A nanobody against a DUF2007 domain-containing protein

The target was a DUF2007 domain-containing protein from Gammaproteobacteria, or possibly one domain of it. Its binding site was mostly helical, with one stretch near each end of the chain and a few loop residues at the edges.

Target sequence: MKPVYHPQNTIEAHLIRGMLAQQGIECVIQGEYLQGGLGELPMAGTLAVLVSENTFDSAREIIASYEQSLLA

Starting nanobody: QVQLVEYGGGSVQAGGYLRLSCVASGSLSSFYFLGWYRQAPGKERELVASIDNSGEPLYADSVKGRFTISRDNAKNTVYLQMNSLKPEDTAVYYCAALSIDNFPKFYWGQGTQVTVSS

Predicted complex (target, then binder):
């Protein structure tokens, strides 16, 4: 699993998951799964969307399109 | 082709309310995702409320309990009811829509200013 995007908040994380799911790409939202060490701190601002290595390039293409739209 | 137009921005005192509208030139049922983003000066554009095809709303923690998103498919309109406004809600508010085409594409309105004075 590799991080493909770092959402600002959980609502954006769910948006990304929805976009990827529409294209048949499964993902995991990391941030509710913080454990041990520094990971136990309330790191709400460190959410991550993870995909398999097999789907990383496809997921990045979709996410890059979204990121470009934000800059417009 | 698709156009989104925001209405209802303005200036209000802290504790006040505003209702934003976003009117689409096409059918809302063509979009998987509809939402409101905001951008304050010097800050990144931030997603604050969304509503999907099932009608399930989601909210950022910063607005939960104060903002309500809804949609009226017959009028091709998305609403954002903003209550208990705070100065930190001051921003340009953008309506956004995600197409359900083969490749996801976002459509944006031109934005409407919301200013909350203390």
């Amino acid at each position: 699993m590799k991080p493909v995007y770092h959402p600002q908040n959980t609502i954006e994380a769910h948006l990304i998951r929805g976009m990827l799911a529409q294209q048949g790409i499964e993902c995991v939202i990391q941030g509710e799964y913080l454990q041990g060490g520094l990971g136990e701190l309330p790191m709400a601002g460190t959410l991550a969307v993870l995909v398999s290595e097999n789907t990383f390039d496809s997921a990045r293409e979709i996410i890059a399109s979204y990121e470009q739209s934000l800059l417009a | 082709q698709v156009q989104l137009v925001e209405y209802g921005g303005g200036s209000v005192q802290a504790g006040g309310y505003l209702r934003l509208s976003c009117v689409a030139s096409g059918s809302l049922s063509s979009f998987y995702f509809l939402g409101w983003y905001r951008q304050a000066p010097g800050k990144e554009r931030e997603l604050v409320a969304s509503i999907d095809n099932s009608g399930e709303p989601l909210y950022a923690d910063s607005v939960k309990g104060r903002f309500t998103i809804s949609r009226d498919n017959a009028k091709n309109t998305v609403y954002l009811q903003m209550n208990s406004l705070k100065p930190e809600d001051t921003a340009v508010y953008y309506c956004a829509a995600l197409s359900i085409d083969n490749f996801p594409k976002f459509y944006w309105g031109q934005g409407t200013q919301v200013t909350v004075s203390s």

Residues are numbered sequentially along each chain, not by an antibody scheme. Every structure and binding change here came from a computational model, and none was measured.

In the starting complex, the nanobody's framework supplied much of the interface. Its Y37 hydrogen bonded to target Y66 and leaned on L70, W108 met target S69 and L70, and E44 hydrogen bonded to target Q8. Nanobody L47 covered target I11, E12 and L15, with a backbone hydrogen bond to N9. From CDR3, L98 touched target M19, and F106 lay across target L15, M19 and Y66. Each design was compared with the best one so far, called the reference, and all substitutions were in the nanobody.

The first design carried N102L, in CDR3, where the asparagine had made a hydrogen bond through its backbone to target Q23. Predicted affinity decreased, and the starting nanobody remained the reference. The model could not place the variant reliably, so there were no new contacts to read. Leucine has the same backbone groups, so asparagine may have mattered by favoring a particular loop shape.

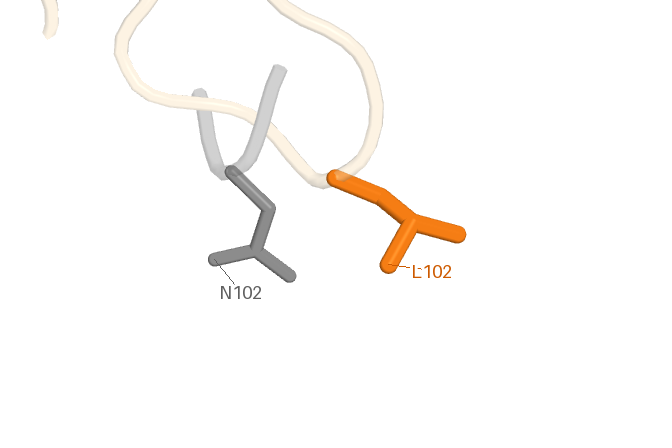
N102L, with no target residue close enough to draw; close-ups show the old side chain in gray, the new one in orange and target residues in blue. Here and below, any dashes link polar atoms that lie close in one sampled model; the description keeps to bonds found in a majority of the models.

I100N replaced a CDR3 isoleucine that only grazed target Q22. Computed binding stayed about level, and the substitution was dropped. Asparagine brushed Q22 just as lightly, suggesting that polarity mattered little at so marginal a contact.

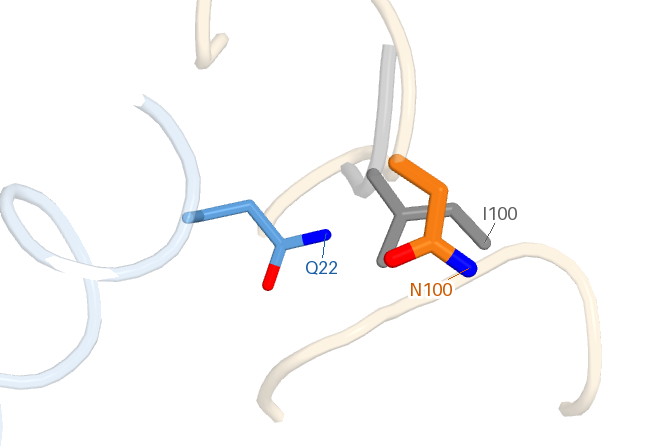
I100N beside target Q22.

I100Y put a large aromatic ring at the same position on the fringe of target Q22. Predicted affinity hardly moved, so isoleucine stayed. The tyrosine did settle against Q22, but nanobody Y32 lost its contact with target G18, and W108 lost a hydrogen bond to target S69. The gain and the losses may have cancelled.

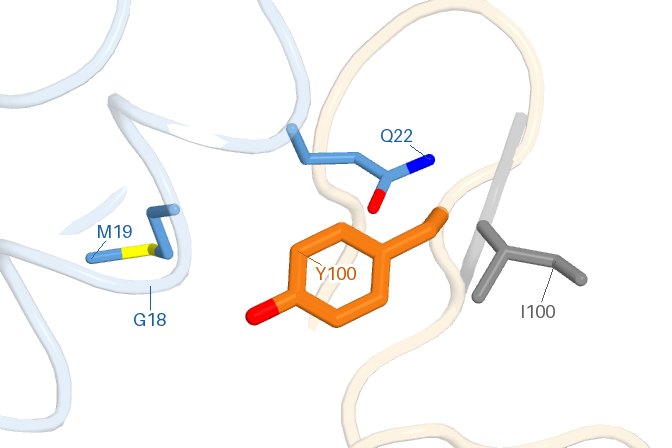
I100Y with target G18, M19 and Q22.

The next design combined Y32H in CDR1 with L58D in CDR2. The tyrosine had rested against target G18 and Q22, and the leucine against target I11. Together the substitutions were predicted to boost binding, and this became the reference. H32 traded the tyrosine's packing for a hydrogen bond to Q22, while D58 kept the I11 contact and added a hydrogen bond to target H14. A carboxylate is a natural partner for a histidine, but this design alone could not apportion the credit.

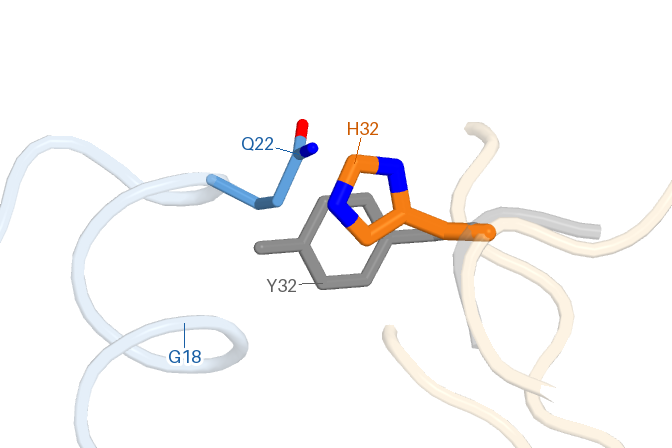
Y32H, one of the paired substitutions, with target G18 and Q22.

In the new reference, nanobody I100 sat more fully against target Q22, and I100V shortened it by one carbon. Computed binding was essentially unchanged, and the reference stood. Valine only skimmed Q22, and nanobody L47 lost touch with target E12, apparently at little cost.

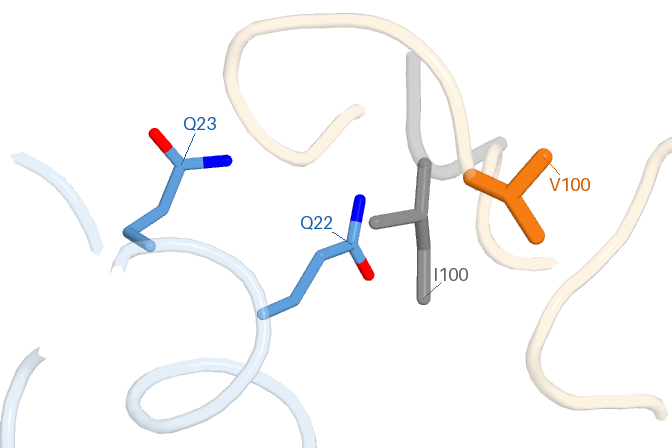
I100V with target Q22 and Q23.

F33Y added a hydroxyl to the CDR1 phenylalanine that lay against target L15. It made no appreciable difference to predicted affinity and was not kept. The ring still met L15, while nanobody I100 slipped off target Q22. The hydroxyl formed no hydrogen bond to the target, so it probably had little to add.

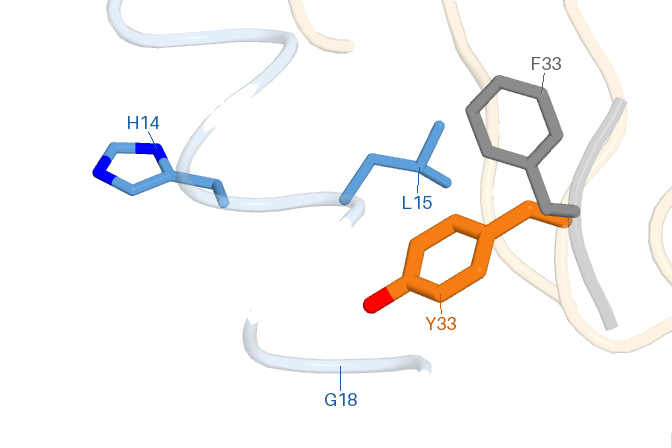
F33Y with target H14, L15 and G18.

F33W exchanged that same phenylalanine, the partner of target L15, for tryptophan. Computed binding went up, and W33 joined H32 and D58 in the reference. The tryptophan also lay against L15 and found no new partner, so the list of contacts did not explain the gain. Plausibly the broader indole covered the leucine better than the single ring of phenylalanine or tyrosine could.

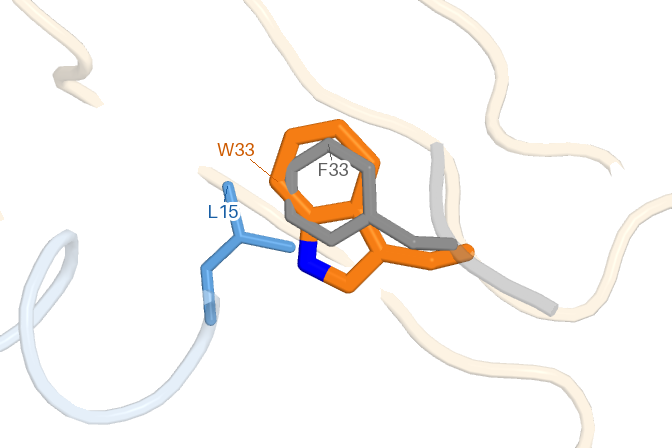
F33W against target L15.

N53D introduced a negative charge at a CDR2 position that had no consistent contact with the target. Predicted affinity held steady, and asparagine was retained. The aspartate did not engage the target either, which probably left the charge with little to act on.

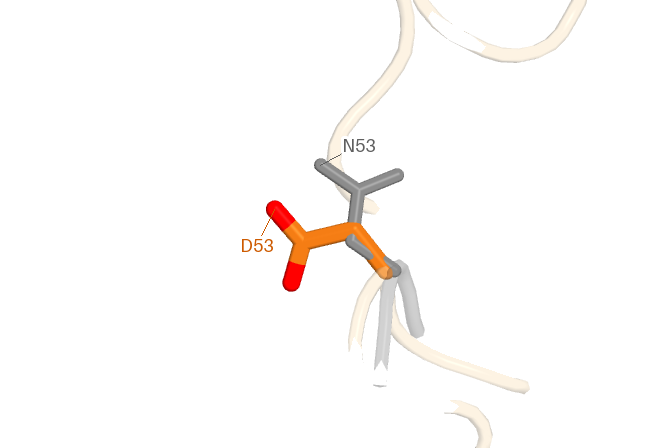
N53D, with no target residue near enough to be shown.

I100V was then tried in the W33 background, where the isoleucine again lay against target Q22. The model predicted much the same binding, leaving the reference as it was. This time valine preserved the Q22 contact, so the extra carbon seemed dispensable.

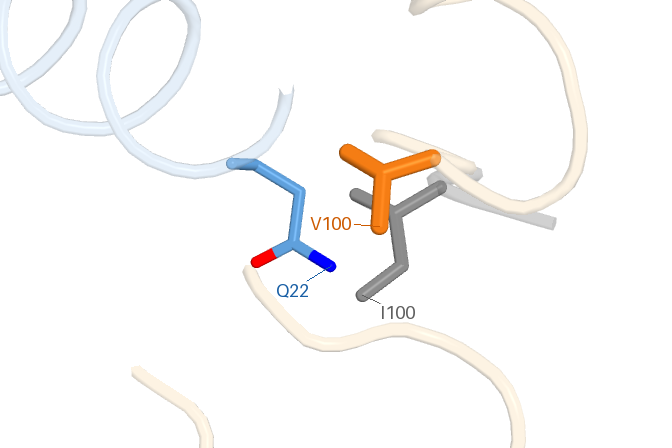
I100V next to target Q22.

P104Q removed a CDR3 proline that nestled against target M19, Q23 and I62, bridging the site's helical stretches. Computed binding neither rose nor fell appreciably, and proline stayed. Glutamine kept only I62 of those partners, but made a backbone hydrogen bond to target S65. Nearby, nanobody I100 left target Q22, and F103 left target E61 and I62. The new hydrogen bond may have offset the lost packing.

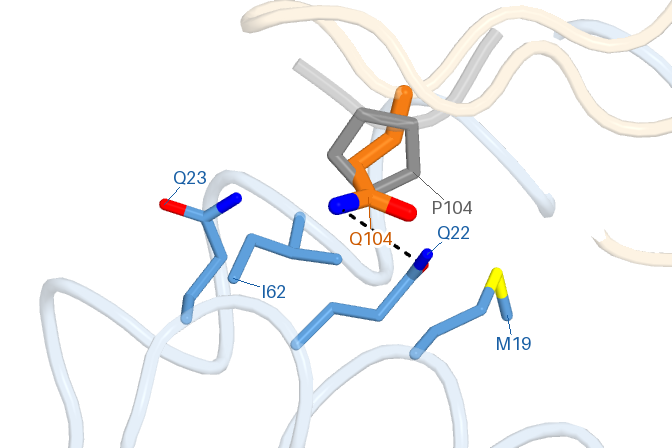
P104Q among target M19, Q22, Q23 and I62.

D58W put tryptophan in place of the aspartate that touched target I11 and hydrogen bonded to H14. Predicted affinity decreased sharply, and the design was set aside. No trustworthy bound arrangement emerged, so any explanation is tentative. Tryptophan could not reproduce the carboxylate's pairing with H14, and its bulk may also have crowded that end of the helix.

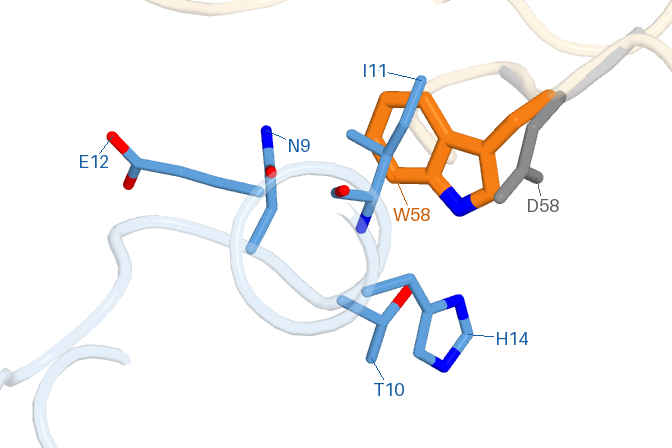
D58W, laid onto the reference pose, with target N9, T10, I11, E12 and H14.

H32Y restored the original CDR1 tyrosine. By this stage the histidine no longer held its hydrogen bond to target Q22, or any other steady contact. The substitution was predicted to boost binding and was carried forward, giving a reference with Y32, W33 and D58. Tyrosine lay against Q22, probably because the larger ring reached it more dependably. This also suggested that the earlier paired gain had come from L58D, although the background had since changed.

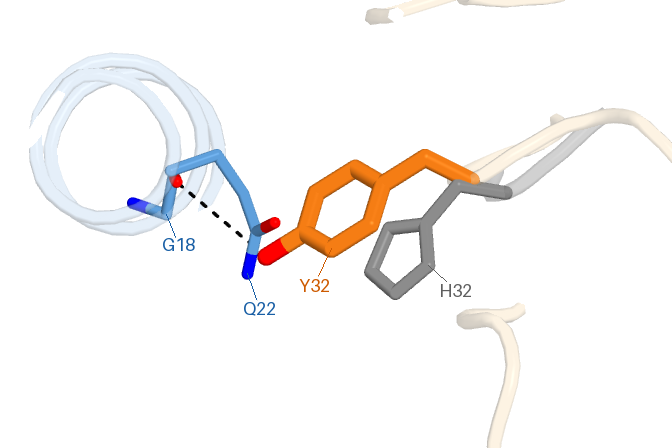
H32Y with target G18 and Q22.

P104L offered a larger hydrophobic side chain in place of the proline that met target M19, Q23 and I62. Computed binding went down, and the reference kept its proline. Leucine held Q23 and I62 but lost M19, and the neighboring nanobody F103 came away from target E61, I62 and S65. Both replacements of this proline had thus disturbed F103, suggesting that its rigid ring helped position the loop. Unlike glutamine, leucine gained no hydrogen bond in compensation.

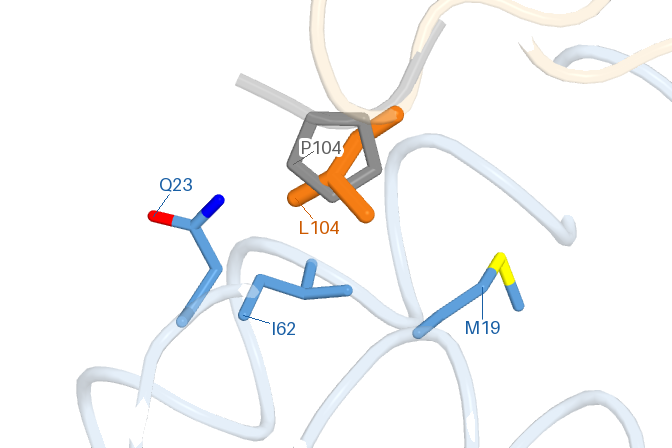
P104L with target M19, Q23 and I62.

F103Y added a hydroxyl to the CDR3 ring that lay along target E61, I62 and S65. This was predicted to diminish binding, and phenylalanine stayed. The tyrosine hydrogen bonded to the backbone of E61 and I62 and still leaned on I62, but lost its packing against E61 and S65. Helical backbone groups usually have hydrogen bond partners already, so the new bonds may have been poor payment for the lost packing and for taking the hydroxyl out of water.

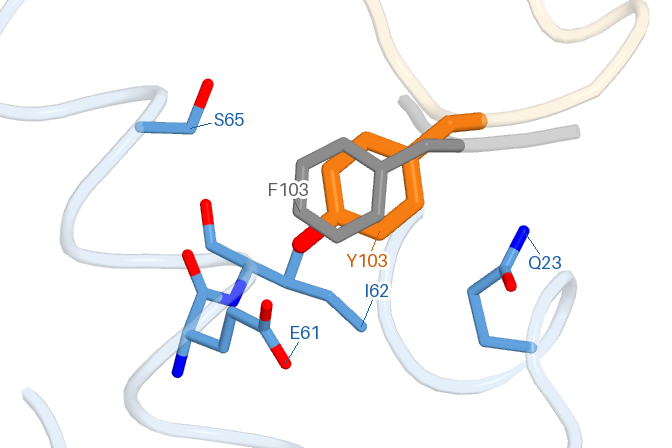
F103Y with target Q23, E61, I62 and S65.

Y59L changed a CDR2 tyrosine that made only glancing contact with target I11. Predicted affinity was about the same, and the substitution was not adopted. Leucine was equally peripheral to I11, so neither side chain appeared to contribute much.

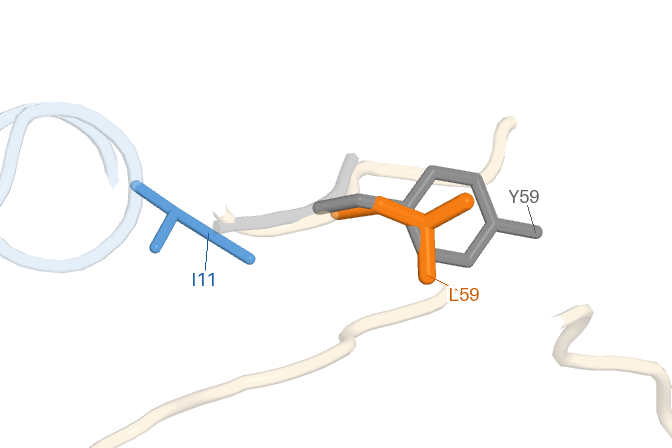
Y59L near target I11.

I100V was tested again, now with Y32 restored and the isoleucine still resting on target Q22. Computed binding showed no real change, and the reference was unaltered. Valine maintained the contact, consistent with the tolerance this position had shown throughout.

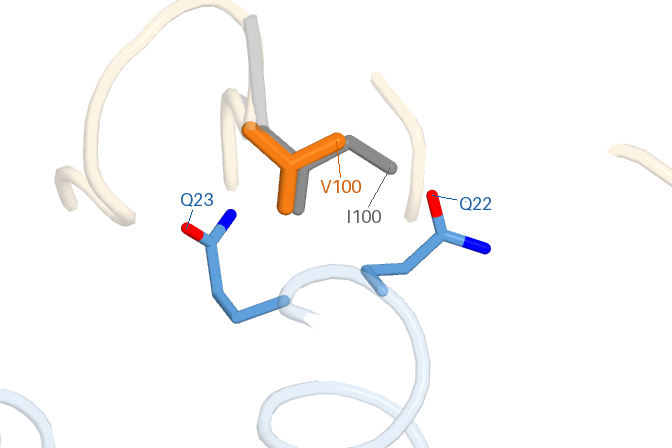
I100V alongside target Q22 and Q23.

D58L returned the starting leucine to the position where aspartate contacted target I11 and H14. Predicted affinity decreased, so aspartate was kept. Leucine still met I11 but had no hydrogen bond to H14. This reversal isolated the benefit of D58 and, together with D58W, pointed to the polar pairing with H14 as its likely source.

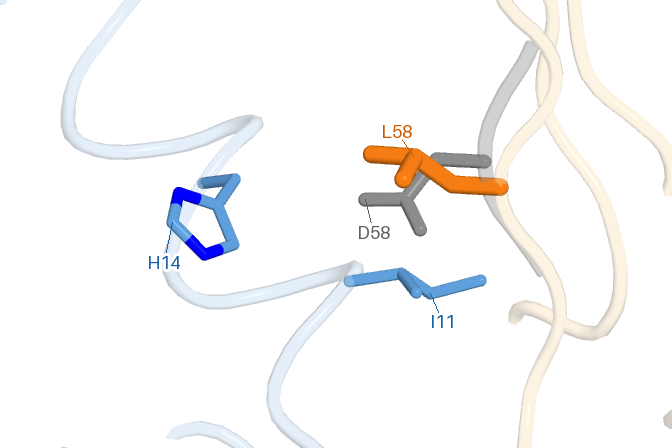
D58L with target I11 and H14.

Y32W enlarged the CDR1 ring that rested on target Q22. Computed binding remained roughly where it was, and tyrosine was retained. Tryptophan reached target G18 as well as Q22, while nanobody W108 lost a hydrogen bond to target S69. Either large aromatic seemed adequate here, with no net reward for going beyond tyrosine.

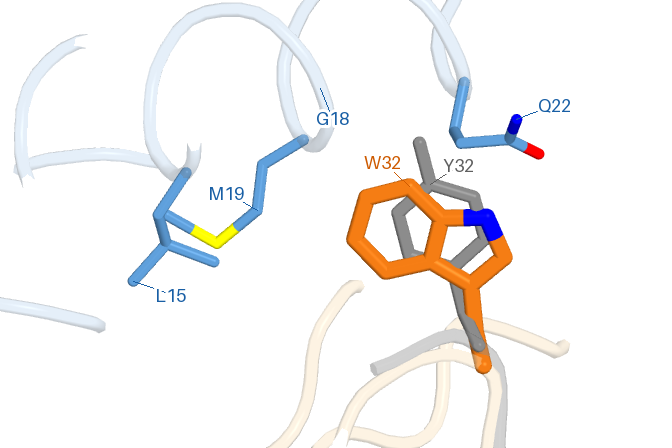
Y32W with target L15, G18, M19 and Q22.

The best design overall was therefore the reference established by H32Y, which differed from the starting nanobody only by F33W and L58D. Its predicted affinity was far higher than that of the start, and its interface was modelled with confidence.

Final nanobody: QVQLVEYGGGSVQAGGYLRLSCVASGSLSSFYWLGWYRQAPGKERELVASIDNSGEPDYADSVKGRFTISRDNAKNTVYLQMNSLKPEDTAVYYCAALSIDNFPKFYWGQGTQVTVSS

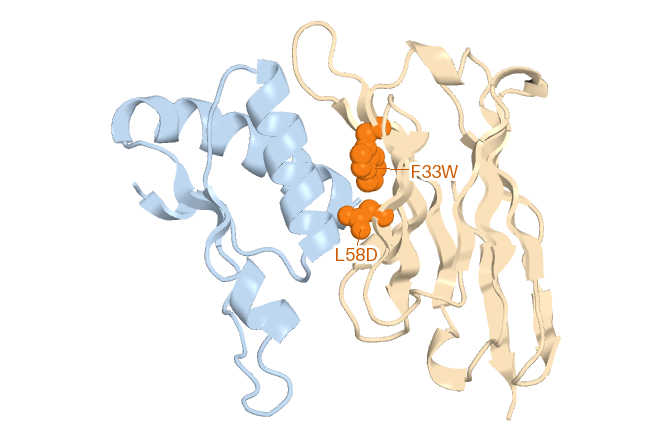
The whole final complex, with the target in pale blue, the nanobody in pale orange and side chains that differ from the start as orange spheres.

For this target, the predictions favored a largely aromatic and aliphatic surface over L15, M19, I62, Y66 and L70, with hydrogen bonds around it. Nanobody Y37, L47, L98, F106 and W108 supplied much of that surface, and E44 reached target Q8, though none of these was varied to test its importance. The clearest preferences were tryptophan at nanobody position 33, over target L15, and aspartate at 58, where it could touch target I11 and hydrogen bond to H14. Position 32 did better with a large aromatic against target Q22 than with histidine, tyrosine and tryptophan serving about equally.

In CDR3, the predictions favored keeping N102, an unhydroxylated F103 against target E61, I62 and S65, and P104 against target M19, Q23 and I62, although glutamine was tolerated there. Nanobody positions 53, 59 and 100 were indifferent to the substitutions tried. The changes to avoid were leucine at 102 or 104, tyrosine at 103, and a hydrophobic residue at 58, above all tryptophan.